# Fitting a minibinder to UPF0102 protein CL3_25670

The chemical problem at this site is to cover a nonpolar patch while accommodating the charges around it. On the target, the bacterial UPF0102 protein CL3_25670, a helix and a neighboring strand present greasy side chains, bordered by arginine, lysine, acidic residues and exposed backbone. A 69-residue helical minibinder lays its long first helix across this surface.

All structures here are computed, and each change in binding is a model's prediction, not a measurement.

Target sequence: MQEEKRRKGPAGRKSTRARGARHEELAAAFLEKQGYVILEKNFFCRTGEIDIIAREGDTLVFVEVKYRKDLAAGDPAEAVNERKQEKIRKAAAFYLYARGLSPEQPCRFDVVAILGSDFRLLRDAF

Starting binder: MERREGETREERRRRNKEFLRRRVRAYREAARELVEKLKKLGVSESEARRIVRSMDLEELFEYLEYLSQ

Structure prediction before any mutation:
């Protein structure tokens, strides 16, 4: 027997951030099915942030996760704007430095676009 | 296919590689220089490295500029 519905008052306000973290977890699982090895999620530094850092073979891949509930909210496969791209590139440079990785490390920038429950991998997106 | 942006996949990879290379090298050089300046001010090498390790590039440049006065 199910309850009609019992809602705590403002419990829903926290679900937006938890939902964003959930999309990144789902994107990571999707990438693993594509053969990626997930290294880190939610990397932050002063200059920017990176949703997922992964490895595909010898290439270090910095992944931006974009989510839209439906197309009325916009197409998540649309290009990442130039300002966001710059922030991601700067965060990637800091990651290489902070982890002691070679400046010659092969790197790539991908996007995982999620539209509702449909996933797309945009390799080498920017 | 229009090439007005002018960037193929190979050109994009080269641009990104050059950006990352230059910025990582800038981090390393600035960090090294700041460690040396802190040591000259009497900070032990281990403490200087600890201080510098936590800084981003802009912080490194700000402190180097300050210490060069």
């Amino acid at each position: 027997m199910q309850e009609e519905k019992r809602r705590k008052g403002p419990a829903g306000r926290k679900s937006t951030r938890a939902r964003g973290a959930r999309h990144e977890e789902l994107a990571a699982a999707f990438l693993e099915k594509q053969g990626y090895v997930i290294l880190e999620k939610n990397f932050f530094c002063r200059t920017g942030e990176i949703d997922i850092i992964a490895r595909e073979g010898d290439t270090l891949v910095f992944v931006e996760v974009k989510y839209r509930k439906d197309l009325a909210a916009g197409d998540p496969a649309e290009a990442v704007n130039e300002r966001k791209q710059e922030k991601i590139r700067k965060a990637a440079a800091f990651y290489l430095y902070a982890r002691g990785l070679s400046p010659e490390q092969p790197c790539r920038f991908d996007v995982v676009a999620i539209l509702g429950s449909d996933f797309r991998l945009l390799r080498d997106a920017f | 296919m229009e090439r007005r942006e002018g960037e193929t996949r190979e050109e994009r990879r080269r641009r990104n590689k050059e950006f990352l290379r230059r910025r990582v090298r800038a981090y390393r050089e600035a960090a090294r220089e700041l460690v040396e300046k802190l040591k000259k001010l009497g900070v032990s090498e281990s403490e200087a490295r600890r201080i510098v390790r936590s800084m981003d590039l802009e912080e490194l440049f700000e402190y180097l500029e300050y210490l060069s006065q």

Each variant is built on, and compared with, the template, meaning the best design so far. Mutations are always in the binder, and target residues are labeled as such.

## The first helix and the nonpolar patch

The first variant changes L to V at position 20, where the leucine nestles among target A92, A93, L96, C107 and F109. The predicted effect on binding is essentially nothing, and the template stays. Valine only grazes the patch, so a shorter nonpolar side chain seems tolerable even with looser packing.

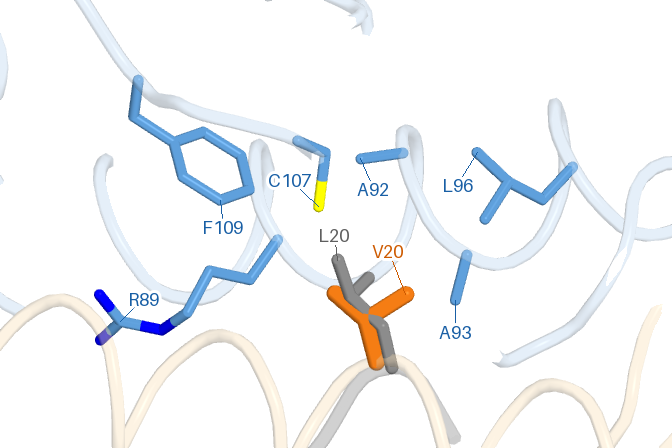
L to V at position 20 beside target A93, L96, C107 and F109, with the old side chain gray, the new one orange and target residues blue. The close-ups each come from a single predicted structure, whose polar contacts are dashed; the text counts only contacts that most of the models share.

Next comes F to P at position 19, whose ring lies against target R89 and K90. There is reason to expect that this makes binding far weaker, and it is dropped. The model finds no reliable placement for the complex. Proline removes the aromatic ring and lacks the backbone NH that a helix needs, so it may distort the main binding helix.

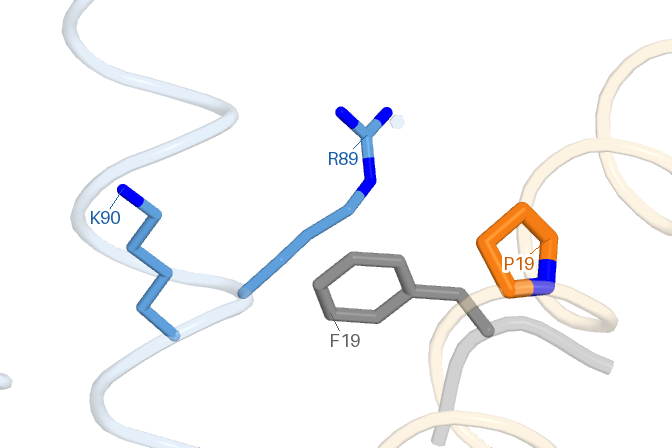
F to P at position 19, with target R89 and K90.

Another variant combines F to E at position 19 with L to F at position 20, replacing both the ring on target R89 and K90 and the leucine in the patch. When these enter the template, predicted binding weakens, so neither is kept. E19 finds no steady partner despite the nearby positive charges. F20 still covers the patch, but the binder shifts and its N16 loses a hydrogen bond to the backbone of target F126. Either the missing ring at 19 or the added bulk at 20 could be responsible.

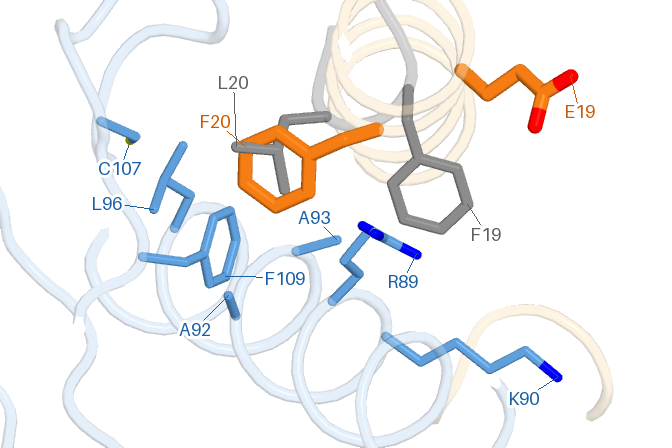
F to E at position 19 and L to F at position 20, with target R89, K90, A93, L96 and F109.

## The polar border

R to Y at position 12 comes with R to Y at position 15. Binder R12 hydrogen-bonds to the backbone of target D124 and rests on target F126, while binder R15 sits near the like charge of target R89. Binding is predicted to persist unchanged, and the template stands. Y12 keeps the packing without the hydrogen bond, and Y15 lies against target R89. Relief from repulsion may offset the lost bond, along with a salt bridge lost elsewhere to target R46.

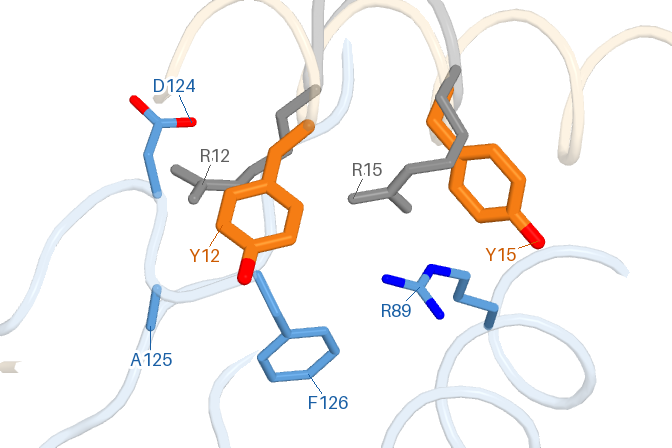
R to Y at positions 12 and 15, with target R89, D124 and F126.

R to D at position 21 reverses the charge of a residue that forms a salt bridge with target E104. In simulations, this variant is predicted to bind about as favorably as the template, which is retained. D21 touches target P103 and sits near the like charge of target E104. The original bridge apparently contributes little, as is common where water competes for charged groups.

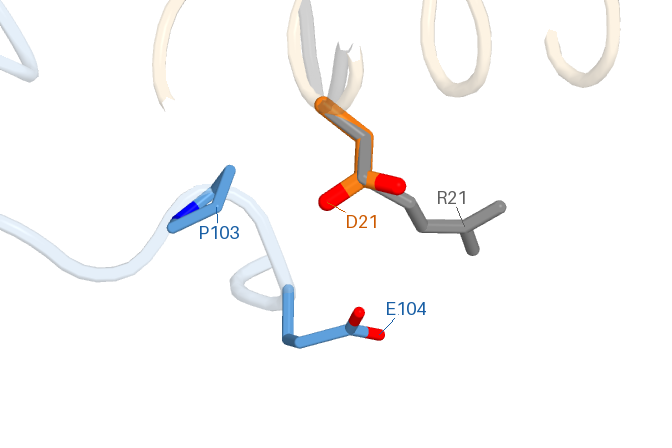
R to D at position 21, with target P103 and E104.

The next variant pairs E to G at position 2 with K to N at position 17. The glutamate has no steady target contact, and the lysine only brushes target E104. Their predicted effect is to improve binding, and this becomes the template. N17 packs against target C107 and hydrogen-bonds to its backbone, while G2 skims target E82, Q85 and R89. A short amide suits exposed strand backbone, which makes N17 the likelier contributor, though neither mutation is tested alone.

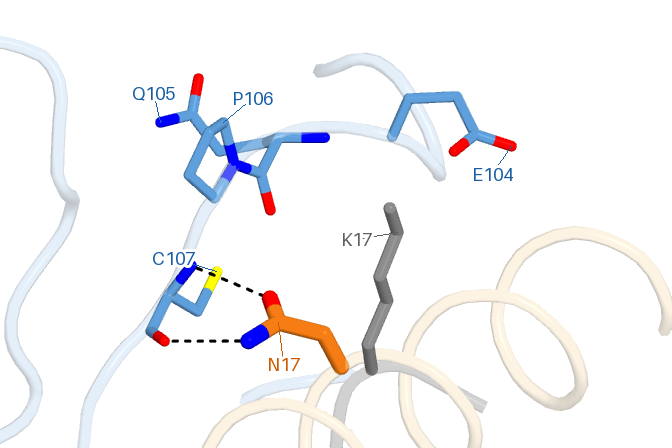
K to N at position 17, with target E104, Q105, P106 and C107.

## Along the target's helix

F to L at position 19 is joined by R to H at position 23. The phenylalanine rests on target R89 and K90, and the arginine on target K90 and A93, despite sharing the lysine's charge. Binding is expected to be weaker, and both are discarded. L19 makes no steady contact, and H23 keeps only target A93. Lost coverage of the long stems of target R89 and K90 may outweigh any relief from repulsion.

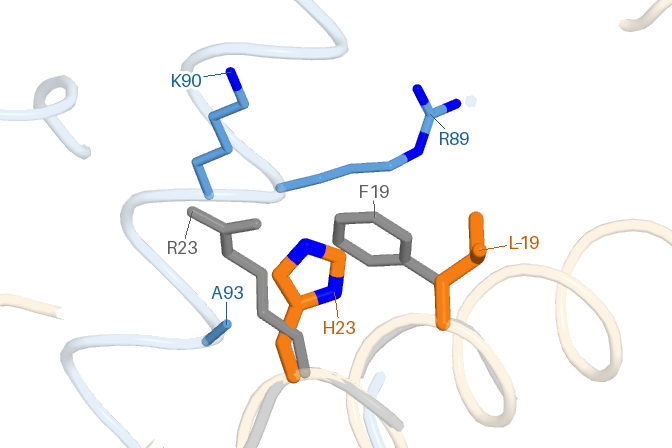
F to L at position 19 and R to H at position 23, with target R89, K90 and A93.

A to V at position 31 accompanies E to R at position 58. The alanine touches target Y97, and the glutamate has no steady partner. With these introduced, modelled binding is essentially unchanged, as is the template. V31 meets the same tyrosine and R58 also stays free of the target, so the pair seems to add nothing useful.

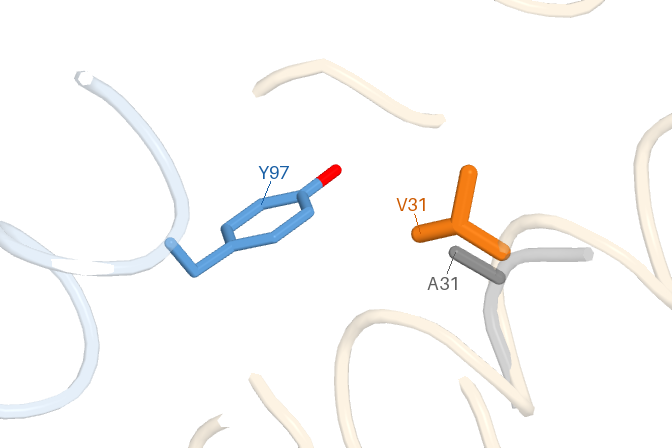
A to V at position 31, with target Y97.

Now R to V at position 13 is combined with L to R at position 20. Binder R13 bridges to target D124 and lies against target R108, while binder L20 fills the nonpolar patch. Predicted binding deteriorates, and the variant is set aside. V13 hardly reaches target D124. R20 keeps target L96 and C107 and hydrogen-bonds to the backbone of target Q105, but leaves target A92, A93 and F109. Binder N16 also loses its hold on target F109 and F126. A charge in the greasy patch is a plausible cause, although position 13 changes too.

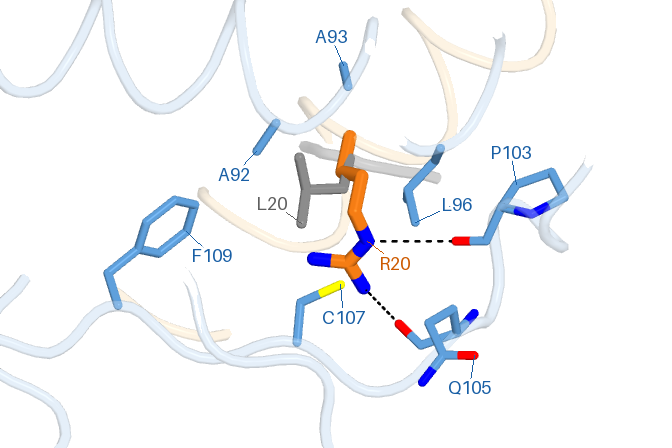
L to R at position 20, with target A92, A93, L96, Q105, C107 and F109.

## The binder's loop and the flanking contacts

D to E at position 56 lengthens a loop residue that, in the current template, only grazes target R46 and T47. The variant is predicted to bind more favorably, and it becomes the template. E56 packs against target C45, R46 and F94, and hydrogen-bonds to the backbone of target R46 and T47 and to the threonine's side chain. Nearby, binder V52 gains a backbone hydrogen bond to target Y97. With the charge unchanged, the benefit likely comes from reach: an extra methylene delivers the carboxylate to the target's loop.

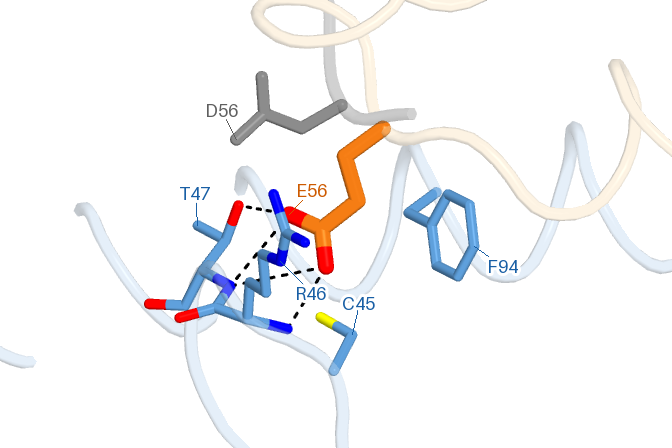
D to E at position 56, with target C45, R46, T47 and F94.

R to S at position 13 removes the arginine that pairs with target D124 and leans on the like-charged target R108. Its predicted effect is negligible, and the template stays. S13 has no steady contact, so the attraction and repulsion may have roughly cancelled. This also points toward position 20 as the trouble in the earlier variant that changed both.

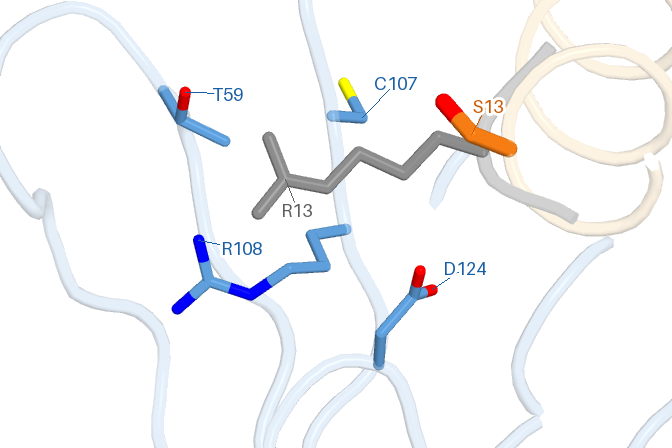
R to S at position 13, with target R108 and D124.

L to M at position 60 alters a third-helix residue that just brushes target Y97. Binding is expected to be neither stronger nor weaker, and leucine remains. Methionine settles against the tyrosine, but binder R53 loses its contact with target A98, perhaps an even trade.

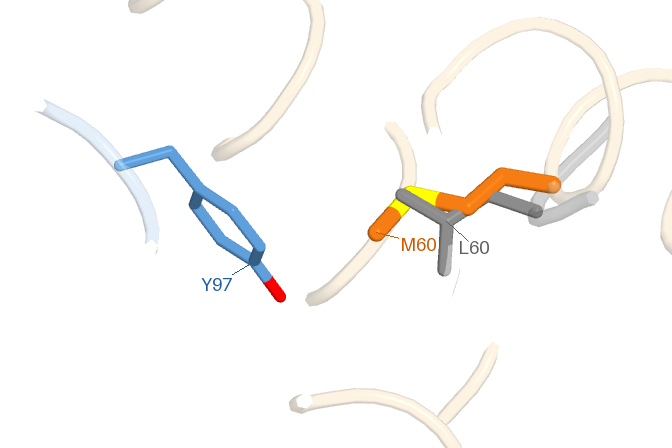
L to M at position 60, with target Y97.

N to F at position 17 comes with S to A at position 54. The asparagine hydrogen-bonds to the backbone of target C107, and the serine lightly touches target F94. When both are introduced, predicted binding is weakened, and the template holds. F17 lies against target E104 instead, while A54 behaves much like the serine. Losing the backbone hydrogen bond is the likelier explanation, since phenylalanine's side chain cannot make one.

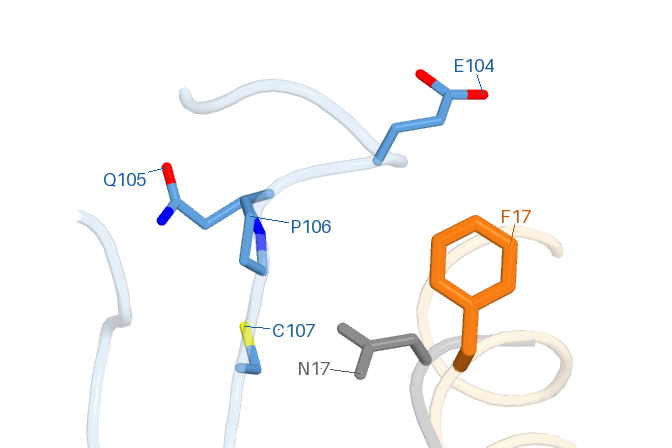
N to F at position 17, with target E104, Q105, P106 and C107.

## Around target Y97 and R46

V to R at position 52 is paired with E to F at position 59. The valine's backbone hydrogen-bonds to target Y97, and the glutamate forms a salt bridge with target R46. Binding is expected to worsen, and neither is carried forward. R52 has no steady contact, F59 merely packs against target R46, and binder E56 loses touch with target C45. Giving up either polar link could loosen this end of the interface.

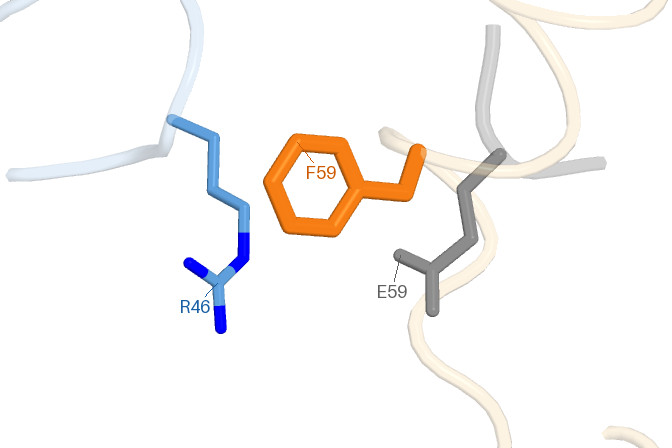
E to F at position 59, with target R46.

F to Y at position 19 accompanies R to Y at position 28. The phenylalanine lies on target R89 and K90, and the arginine on target P103. In simulations, this variant is predicted to bind more favorably, and it takes over as the template. Y19 keeps a ring on target R89. Y28 packs against target Y97 and P103 and hydrogen-bonds to the backbone of target L101. Tyrosine's mix of ring and hydroxyl seems suited to that corner, though the gain belongs to the pair.

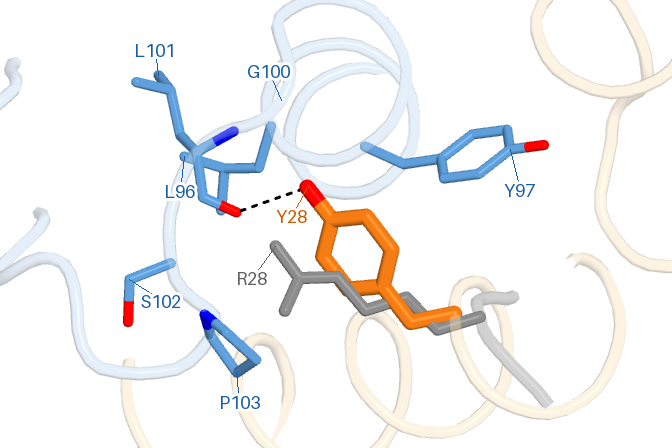
R to Y at position 28, with target Y97, L101 and P103.

V to W at position 52 is combined with E to V at position 56. The valine's backbone bonds to target Y97, and the glutamate grips the target's C45 to T47 loop. The predicted effect is a large loss of binding, and the variant is rejected. W52 packs against target Y97 without the hydrogen bond, and V56 makes no steady contact. Valine has neither glutamate's reach nor its hydrogen-bond acceptors, which probably explains much of the loss, although tryptophan's bulk may contribute.

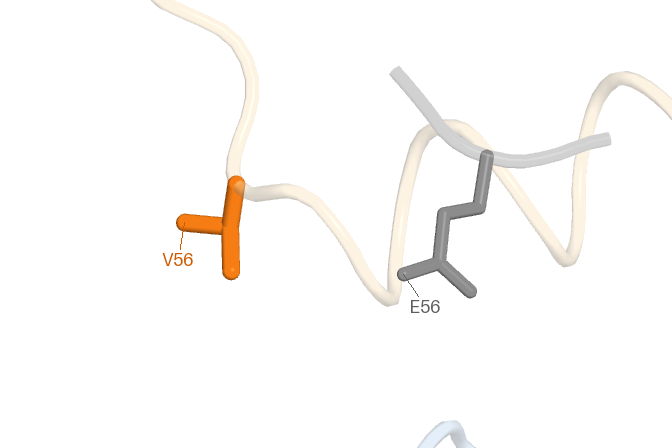
E to V at position 56, with the earlier binder laid onto the new pose and no target residue near enough to be drawn.

## The interface as a whole

The best design carries E to G at position 2, K to N at 17, F to Y at 19, R to Y at 28 and D to E at 56. It is predicted to bind far better than the starting binder, with a confidently modelled interface.

Final binder: MGRREGETREERRRRNNEYLRRRVRAYYEAARELVEKLKKLGVSESEARRIVRSMELEELFEYLEYLSQ

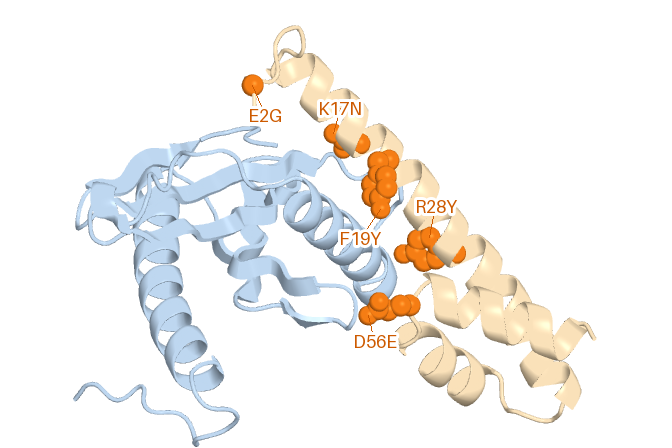
The final complex, with the target pale blue, the binder pale orange and the side chains that differ from the start as orange spheres.

The predictions favor a modest nonpolar side chain at binder position 20, over target A93, L96 and F109, and an aromatic ring at 19 against target R89. Around that center, they favor side chains that reach target backbone: asparagine at 17 for C107, tyrosine at 28 for L101, and glutamate at 56 for R46 and T47. The case for position 56 is clearest, because that gain comes from a single mutation. The salt bridges from binder positions 13 and 21 appear individually dispensable.

The predictions argue against proline at 19. More tentatively, since the evidence comes from paired mutations, they disfavor losing the ring at 19, putting charge or bulk at 20, enlarging V52, and replacing the polar side chains at 17, 56 or 59 with nonpolar ones.